The target is a bacterial acetyltransferase of the GNAT family, a group of enzymes that typically transfer acetyl groups from acetyl-CoA. The site lies mostly in its C-terminal portion, across a helix and neighboring strands and loops.

Target sequence: MQIRPLNQHDLPALQAISRQTFHDTFADSNSAEDMQSYLAQHFSAEQLGKELSNLNTYFYFAEQQGEPIGYLKLNLGEAQTERQTDNAVEIERIYVLKEWQGKGIGQTLYEFAVQQAKARTVDFIWLGVWEHNRNALAFYQKNGFVPFGSHFFQLGNDLQTDILMKRQLNDERQNALAK

The starting binder, an antibody Fv: VH: EVKLEESGGGLVQPGGSMKLSCAASGFNFEDTWMDWVRQSPEKGLEWVAEILTALAGGAIHYAESVKGRFTVSRDDSKSSVYLQMNSLRAEDTGIYYCSGSRTRYWGQGTLVTVSA VL: QVVLTQSPGIMSASPGEKVTITCSASSSKGYIYWFQQKPGTSPKLWIYSTSKLVSGVPARFRGSGSGTSYSLTISRMEAEDAATYYCQQNLFGSITFGGGTKLEIK

Co-folded model of the target and the binder:
């Protein structure tokens, strides 16, 4: 299993895995109409092509024998989905195909994201987690993330609350504040 | 479907105490952040306090105007949030709303009047 | 703590008139949310993340702004738009509302 960056030639594979993983993650909690509308708007070739072209957006595949089995989207600077004046990296998307879940691939993608953030010497890495996603909240809390805000997002007719969580990447600053 | 019902408001003298309750239904209360917001003609809407879920660390924060006088708590087994108000002042008069999911859900409010 | 200053405090508009309500923030740490409140009712989330309309909000409403300067605009006033509007900044450990703008129909 290897992790590699994407470019424009990966667009068809990116569209396929992103639509599949989003559907697998959210279809049970949303109507078919809401799912179809969201997939058509946010995971179109046009939209993903724009995202791949953005200089502040980075996509990666986890691959097994040359086949994508998971993917990661990181945002920097103005590509971040929440206004940050600070130097930070956002994990916007981290997904693994359903048949490959439970094999440590998500953890490996997460660790890779942390290493990418450290390589860019940002102050923190952050993400949004649905308020009721107990497993994701527990996972990120275990990995040193703490809540720092919230935002709303719309999935069809469902307005949901995300908890914004961050992990400081400067232990000396965290230690000084705790004292 | 979502329902928040505040109770416990009424008339109280300056320096007195009062406890507000909010009963919640129609959503997963134990996984939902809760807030108290009050409203007066002079100040409009004013955030009072927040209480997070146990999973999020159970953090509690207060507006400076009430810090040290008010205490927020929650009982997940009863799907309820509470606001204990002590050392009440005339400026605490207003409608007190229970609010959930970072002010996405609102109750109808309970009136607190602090007057001699 | 962020301070939100709304202007004007009270205004009137005739049907069909363009309305602009402003909200100034003391810092640029987050997005602005807007709430609509009619007499005898609780506030309702109206605009979130500065510019996104809640489902069911009429398209004549628009949110805009960045940095410390934000606005709610109604392209053509309707009688049902008469209400008090509050801006909000929703940060961990600090939720702040503006003082409100009461919008009346002429």
């Amino acid at each position: 299993m290897q992790i590699r960056p994407l470019n424009q030639h990966d667009l068809p594979a990116l569209q396929a895995i992103s639509r599949q993983t989003f559907h697998d993650t959210f279809a049970d909690s949303n109507s078919a109409e809401d799912m179809q509308s969201y997939l058509a708007q946010h995971f179109s070739a046009e939209q993903l092509g724009k995202e791949l072209s953005n200089l502040n957006t980075y996509f990666y595949f986890a691959e097994q024998q040359g086949e994508p089995i998971g993917y990661l989207k990181l945002n920097l600077g103005e590509a971040q989905t929440e206004r940050q004046t600070d130097n930070a990296v956002e994990i916007e998307r981290i997904y693994v195909l359903k048949e490959w879940q439970g094999k440590g691939i998500g953890q490996t993608l997460y660790e890779f994201a942390v290493q990418q953030a450290k390589a860019r010497t940002v102050d923190f890495i952050w993400l949004g987690v649905w308020e009721h996603n107990r497993n994701a909240l527990a996972f990120y809390q275990k990995n040193g993330f703490v809540p720092f805000g919230s935002h709303f997002f719309q999935l069809g007719n469902d307005l949901q609350t995300d908890i914004l969580m961050k992990r400081q990447l400067n232990d000396e600053r965290q230690n000084a504040l705790a004292k | 479907e979502v329902k928040l019902e505040e109770s416990g408001g009424g008339l109280v003298q300056p320096g007195g105490s009062m406890k507000l309750s909010c009963a919640a239904s129609g959503f997963n209360f134990e996984d939902t952040w809760m807030d108290w917001v009050r409203q007066s003609p002079e100040k409009g809407l004013e955030w009072v306090a927040e209480i997070l879920t146990a999973l999020a660390g159970g953090a509690i924060h207060y507006a400076e105007s009430v810090k040290g006088r008010f205490t927020v708590s929650r009982d997940d087994s009863k799907s309820s949030v509470y606001l204990q108000m002590n050392s009440l002042r005339a400026e605490d008069t207003g409608i007190y709303y229970c609010s959930g999911s970072r002010t996405r859900y609102w109750g109808q409010g309970t009136l607190v009047t602090v007057s001699a | 703590q962020v301070v939100l200053t709304q202007s004007p405090g009270i205004m009137s508009a005739s049907p069909g008139e363009k309305v602009t309500i402003t909200c100034s923030a003391s810092s640029s740490k987050g997005y602005i949310y807007w709430f609509q409140q009619k007499p005898g009712t609780s506030p309702k989330l109206w605009i979130y993340s500065t510019s996104k309309l809640v489902s069911g909000v009429p398209a004549r409403f628009r949110g805009s702004g960045s940095g410390t300067s934000y606005s709610l605009t109604i392209s053509r006033m309707e009688a049902e738009d008469a209400a008090t509007y509050y801006c909000q900044q929703n940060l961990f450990g600090s939720i702040t509302f503006g003082g409100g703008t009461k919008l009346e129909i002429k």

Residues are numbered sequentially along each chain, not by an antibody convention. Nothing was measured in an assay, so every structure and effect on binding here is a model's prediction. Each variant was built on the incumbent, the best design so far, and compared with it.

## Heavy-chain N28T and R104K, light-chain L91N

With heavy-chain N28T and R104K and light-chain L91N, the binder was predicted to bind more strongly, and it became the incumbent. In CDR-H3, K104 kept arginine's contacts with target F152 and L159, including a hydrogen bond to the L159 backbone. Heavy-chain T28 added a faint touch on target R134, and light-chain N91 newly grazed F148 and G149, while heavy-chain T32 lost its hydrogen bond to H132. These small shifts did not single out a cause.

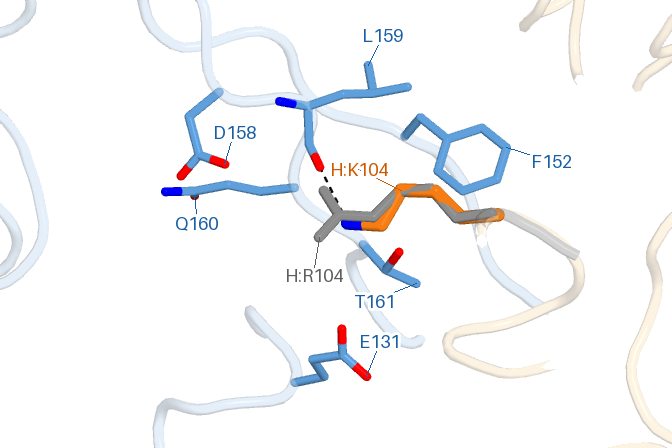
Heavy-chain R104K near target F152, L159 and T161, with the old side chain gray, the new one orange and target residues blue. Throughout, dashed lines are the polar contacts of just the one model drawn; the discussion ignores those that don't recur across predictions.

## Light-chain Y31M

After light-chain Y31M, the modelled interface was plausibly as stable as before, so the incumbent stayed. In CDR-L1, tyrosine had rested against target E82 and hydrogen-bonded to the T81 backbone. Methionine kept only the packing, suggesting that the bond contributed little.

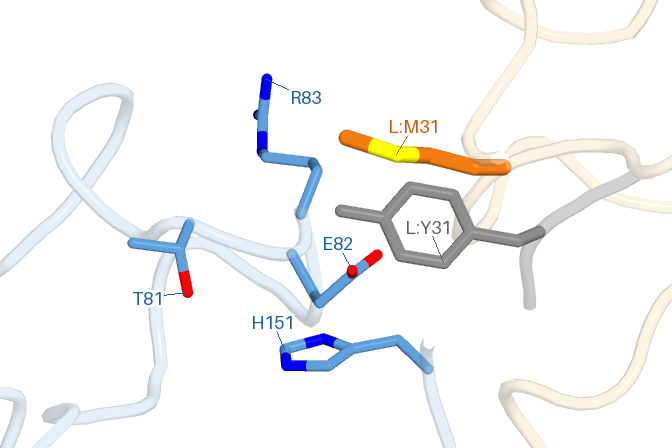
Light-chain Y31M beside target T81 and E82.

## Light-chain Y31F

For light-chain Y31F, the predicted verdict was no real change, and the edit was not kept. Phenylalanine is tyrosine without the hydroxyl, and it too lost the bond to target T81 while staying against E82. Covering E82 seemed to be enough.

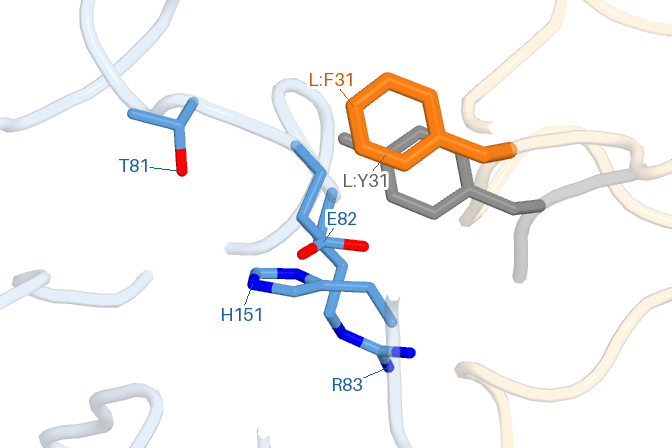
Light-chain Y31F beside target T81 and E82.

## Heavy-chain T32H

When the binder carried heavy-chain T32H, its predicted affinity fell, and the edit was dropped. This CDR-H1 threonine had only brushed target E131 and H132, whereas histidine hydrogen-bonded to E131 and pressed against H132. The added contacts did not explain the decline, though burying a larger polar group can cost more than it returns.

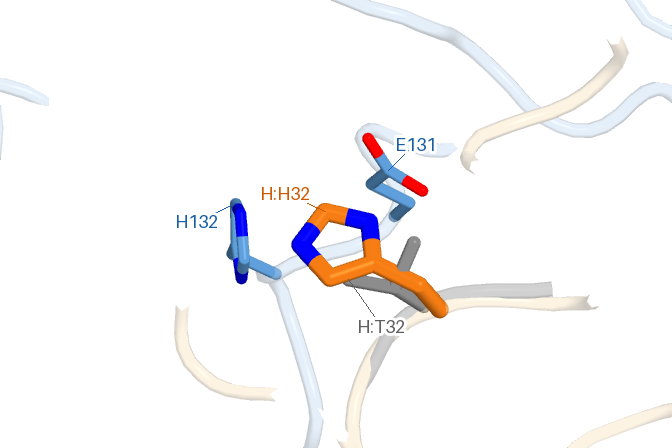
Heavy-chain T32H with target E131 and H132.

## Light-chain Y48W

The light-chain Y48W variant was predicted to bind about as strongly as the incumbent, which stayed. This framework tyrosine lay against target F152 and L159, and tryptophan's larger ring system also reached Q154. Either aromatic apparently covered this hydrophobic patch adequately.

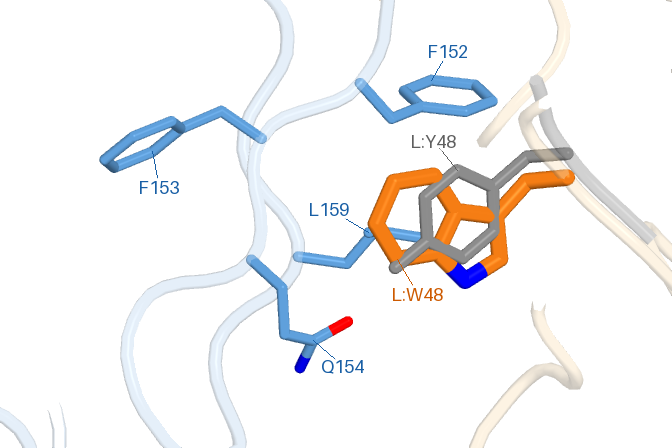
Light-chain Y48W with target F152, Q154 and L159.

## Heavy-chain L55R

Heavy-chain L55R left the modelled interface about as stable as before and was not retained. The CDR-H2 leucine had nestled against R134, L137 and A138 on the target helix. Arginine lost A138 and put a positive charge near R134. Heavy-chain hydrogen bonds also shifted, with gains at T32 and W33 perhaps offsetting losses at S101 and R102.

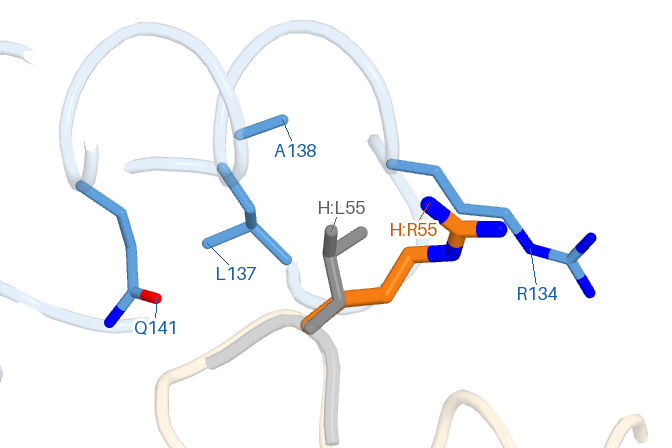
Heavy-chain L55R with target R134, L137 and A138.

## Light-chain N90L

Introducing light-chain N90L made little difference to predicted binding, and the incumbent stood. In CDR-L3, asparagine had skimmed target G149 and S150, and leucine skimmed S150 and F152. Neither seemed engaged enough for its polarity to matter.

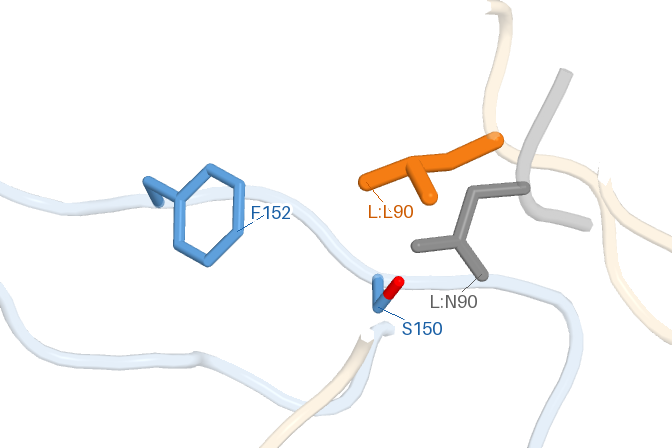
Light-chain N90L near target S150 and F152.

## Heavy-chain L55W, light-chain K29Q and N91L

With heavy-chain L55W and light-chain K29Q and N91L, expected affinity held roughly steady, and none was kept. Tryptophan retained target L137 and made a backbone hydrogen bond to Q141, but gave up leucine's contacts with R134 and A138. Light-chain Q29 just reached target R83, and L91 remained peripheral. Gains and losses may have cancelled.

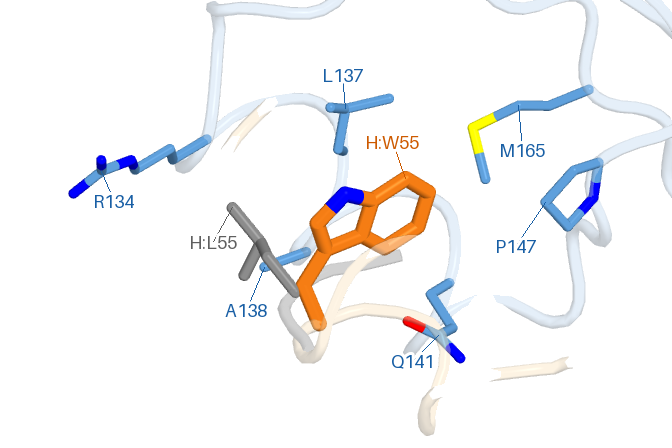
Heavy-chain L55W with target R134, L137, A138 and Q141.

## Heavy-chain R102K and K104W, light-chain Y33M

Combining heavy-chain R102K and K104W with light-chain Y33M gave far weaker predicted binding, and the variant was discarded. The model could not place it reliably, so its contacts were unknown. Previously, heavy-chain R102 had lain against target S150 and T161, hydrogen-bonding to S150, while heavy-chain K104 and light-chain Y33 both met F152. Disturbing these together may have unseated the binder.

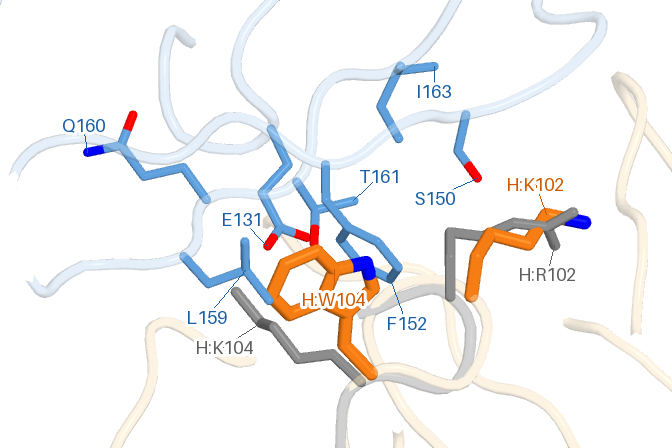
Heavy-chain K104W and R102K laid onto the earlier design's pose, near target S150, F152, L159 and T161.

## Heavy-chain R102I and K104R, light-chain I32M

After heavy-chain R102I and K104R and light-chain I32M, the interface was predicted to be much less stable, and the incumbent stayed. Again, no trustworthy pose emerged. The starting design had accommodated heavy-chain R104, and light-chain I32 had no consistent target contact. That left R102I the likeliest suspect, since isoleucine lacks arginine's reach and hydrogen-bond donors.

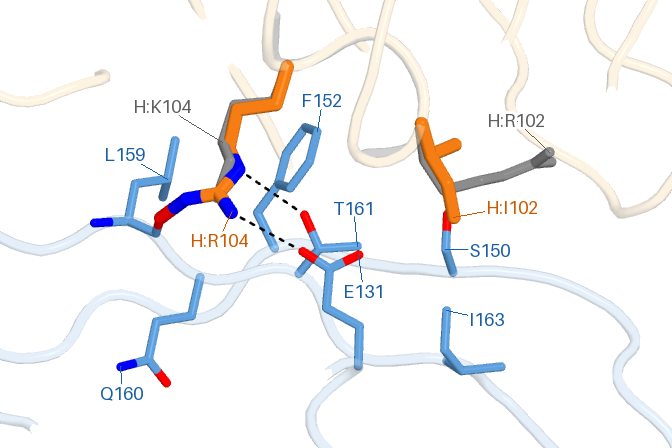
Heavy-chain K104R and R102I near target S150, F152, L159 and T161.

## Light-chain Y33K

The computed verdict on light-chain Y33K was essentially no change, so it was set aside. Lysine lay against target F152 as the CDR-L1 tyrosine had, its methylene groups presumably standing in for the ring. Heavy-chain R102 lost its hydrogen bond to target S150, suggesting that this bond alone was dispensable.

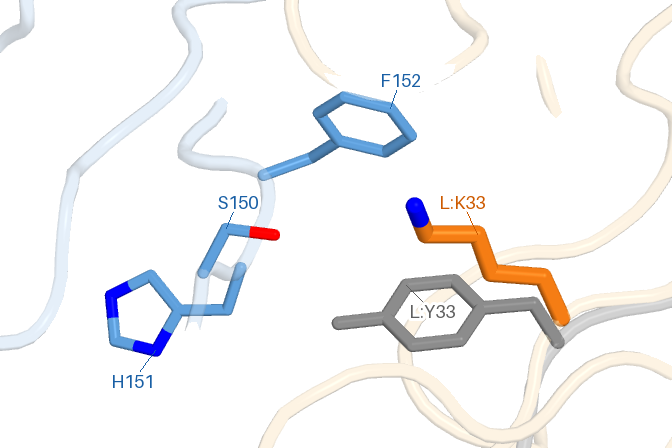
Light-chain Y33K with target S150 and F152.

## Light-chain F92L

With light-chain F92L, predicted affinity rose, making this variant the incumbent. The CDR-L3 phenylalanine had contacted target F148 and shared a backbone hydrogen bond with it. Leucine gave up that bond but fitted against both P147 and F148. Meanwhile, heavy-chain E30 settled against target R134, and heavy-chain K104 gained a hydrogen bond to T161. The smaller hydrophobic side chain may have let the whole Fv seat better.

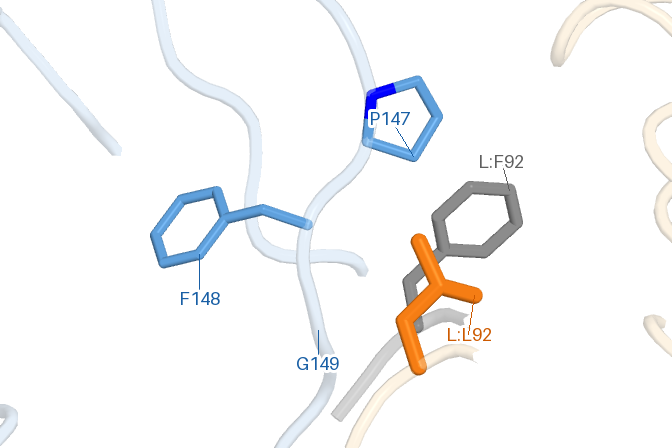
Light-chain F92L with target P147 and F148.

## Heavy-chain T28V and K104I, light-chain Y31F

The variant bearing heavy-chain T28V and K104I and light-chain Y31F was predicted to bind more weakly and was dropped. I104 retained target F152 and L159 and added Q160, but its side chain could not replace lysine's hydrogen bonds to T161 and the L159 backbone. Heavy-chain V28 stayed marginal, and Y31F had earlier been neutral alone, so suspicion fell mainly on K104I.

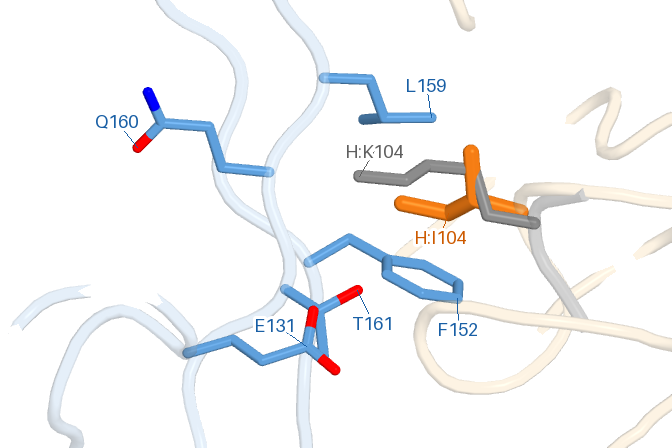
Heavy-chain K104I with target F152, L159, Q160 and T161.

## Heavy-chain T28N, E30Q and K104M

Heavy-chain T28N, E30Q and K104M made the modelled interface less stable and were not kept. N28 leaned more closely on target H132, but neutral Q30 lost glutamate's salt bridge to R134. Like isoleucine, M104 preserved packing while forfeiting lysine's hydrogen bonds. Either loss could have contributed.

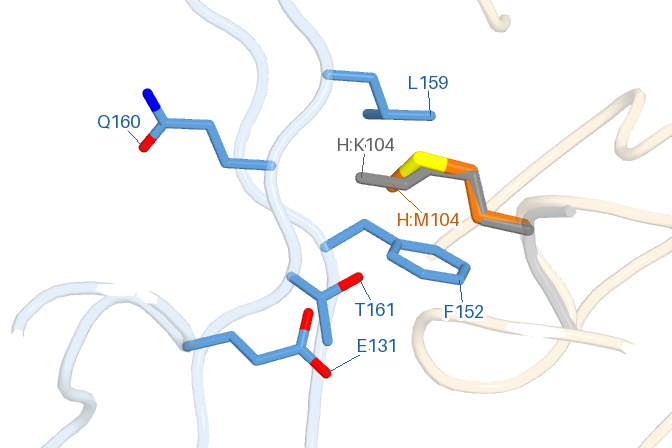
Heavy-chain K104M with target F152, L159, Q160 and T161.

## Heavy-chain D31K and R102Y, light-chain L92I

Introducing heavy-chain D31K and R102Y with light-chain L92I severely impaired predicted binding, so the incumbent remained. The variant could not be positioned with confidence. Heavy-chain D31 had formed a salt bridge with target R134 and a hydrogen bond to H132, and lysine reversed its charge. With arginine's contacts at S150 and T161 and leucine's at P147 and F148 also at stake, blame could not be assigned.

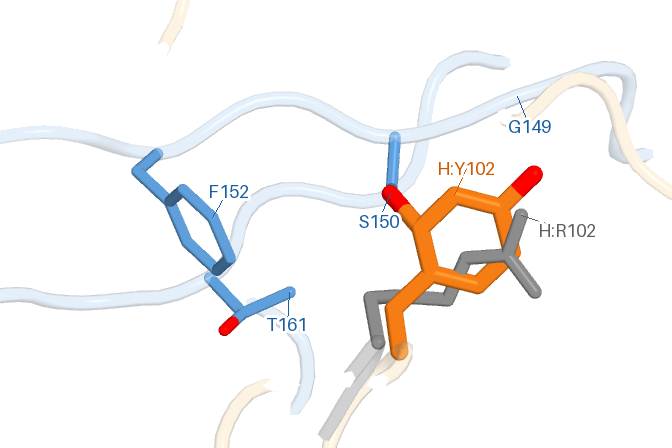
Heavy-chain R102Y near target S150 and T161.

## Heavy-chain L55F and A56F, light-chain G30S

When the binder carried heavy-chain L55F and A56F and light-chain G30S, its expected affinity rose, and it became the incumbent. F55 traded contact with target R134 for packing against Q141, keeping L137, A138 and the backbone hydrogen bond to Q141. Where alanine had hardly reached the target, F56 covered hydrophobic P147, I163 and M165. In CDR-L1, glycine had grazed target R83, whereas S30 met E82 and R83 and hydrogen-bonded to the R83 backbone. Burying more nonpolar surface plausibly helped, though no edit was isolated.

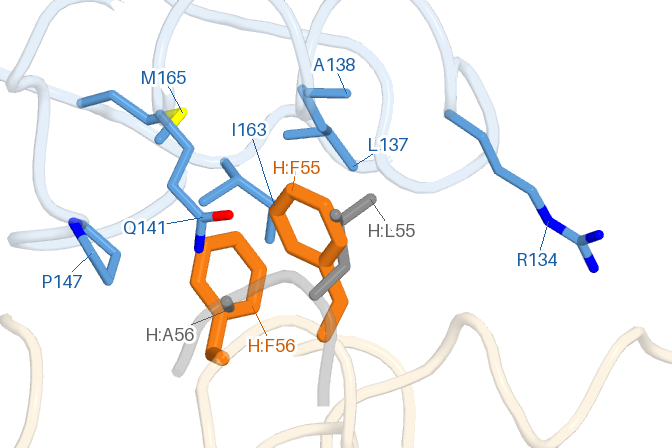
Heavy-chain L55F and A56F with target L137, A138, Q141, P147, I163 and M165.

## Heavy-chain T28S, E30V and S101Y

With heavy-chain T28S, E30V and S101Y, the binder was predicted to bind far more weakly, and the edits were dropped. Heavy-chain positions 28 and 30 touched the target only lightly before and after. In CDR-H3, however, S101 had hydrogen-bonded to target E131 and T161, and tyrosine merely lay against them. Neighboring R102 and K104 also lost their contacts with T161, suggesting that the bulky ring disrupted a snug polar junction.

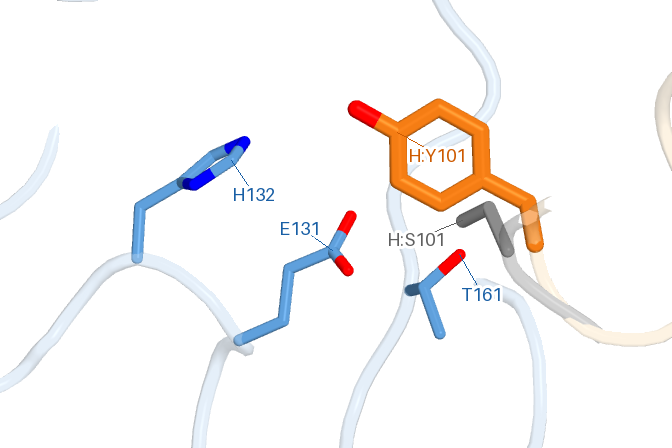
Heavy-chain S101Y with target E131, H132 and T161.

## What the target wants

The best design carried heavy-chain N28T, L55F, A56F and R104K and light-chain G30S, L91N and F92L. It had a confidently modelled interface and was predicted to bind far better than the start.

Its sequence: VH: EVKLEESGGGLVQPGGSMKLSCAASGFTFEDTWMDWVRQSPEKGLEWVAEILTAFFGGAIHYAESVKGRFTVSRDDSKSSVYLQMNSLRAEDTGIYYCSGSRTKYWGQGTLVTVSA VL: QVVLTQSPGIMSASPGEKVTITCSASSSKSYIYWFQQKPGTSPKLWIYSTSKLVSGVPARFRGSGSGTSYSLTISRMEAEDAATYYCQQNNLGSITFGGGTKLEIK

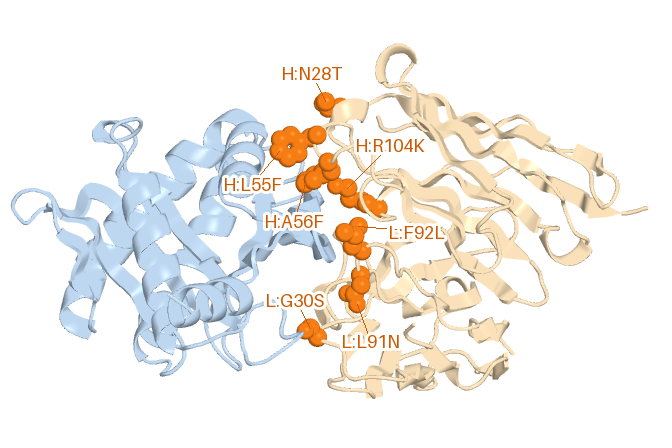
The final complex, with the target pale blue, the binder pale orange and side chains that differ from the start as orange spheres.

The predictions favored a polar CDR-H3: small heavy-chain S101 bonding to target E131 and T161, R102 reaching S150 and T161, and K104 lying along F152 and L159 while donating hydrogen bonds. In CDR-H1, acidic D31 complemented target R134.

Around these, they favored hydrophobic cover: heavy-chain F55 on the target helix, heavy-chain W33 and F56 over P147 and I163, and light-chain L92 against P147 and F148. Light-chain S30 added a polar contact at target R83. Light-chain positions 31, 33 and 48 tolerated other side chains that preserved packing.

The predictions disfavored histidine at heavy-chain position 32. They also argued against bulk at heavy-chain 101, replacing R102, hydrophobic residues at 104 and charge reversal at 31, although those edits were only tried alongside others.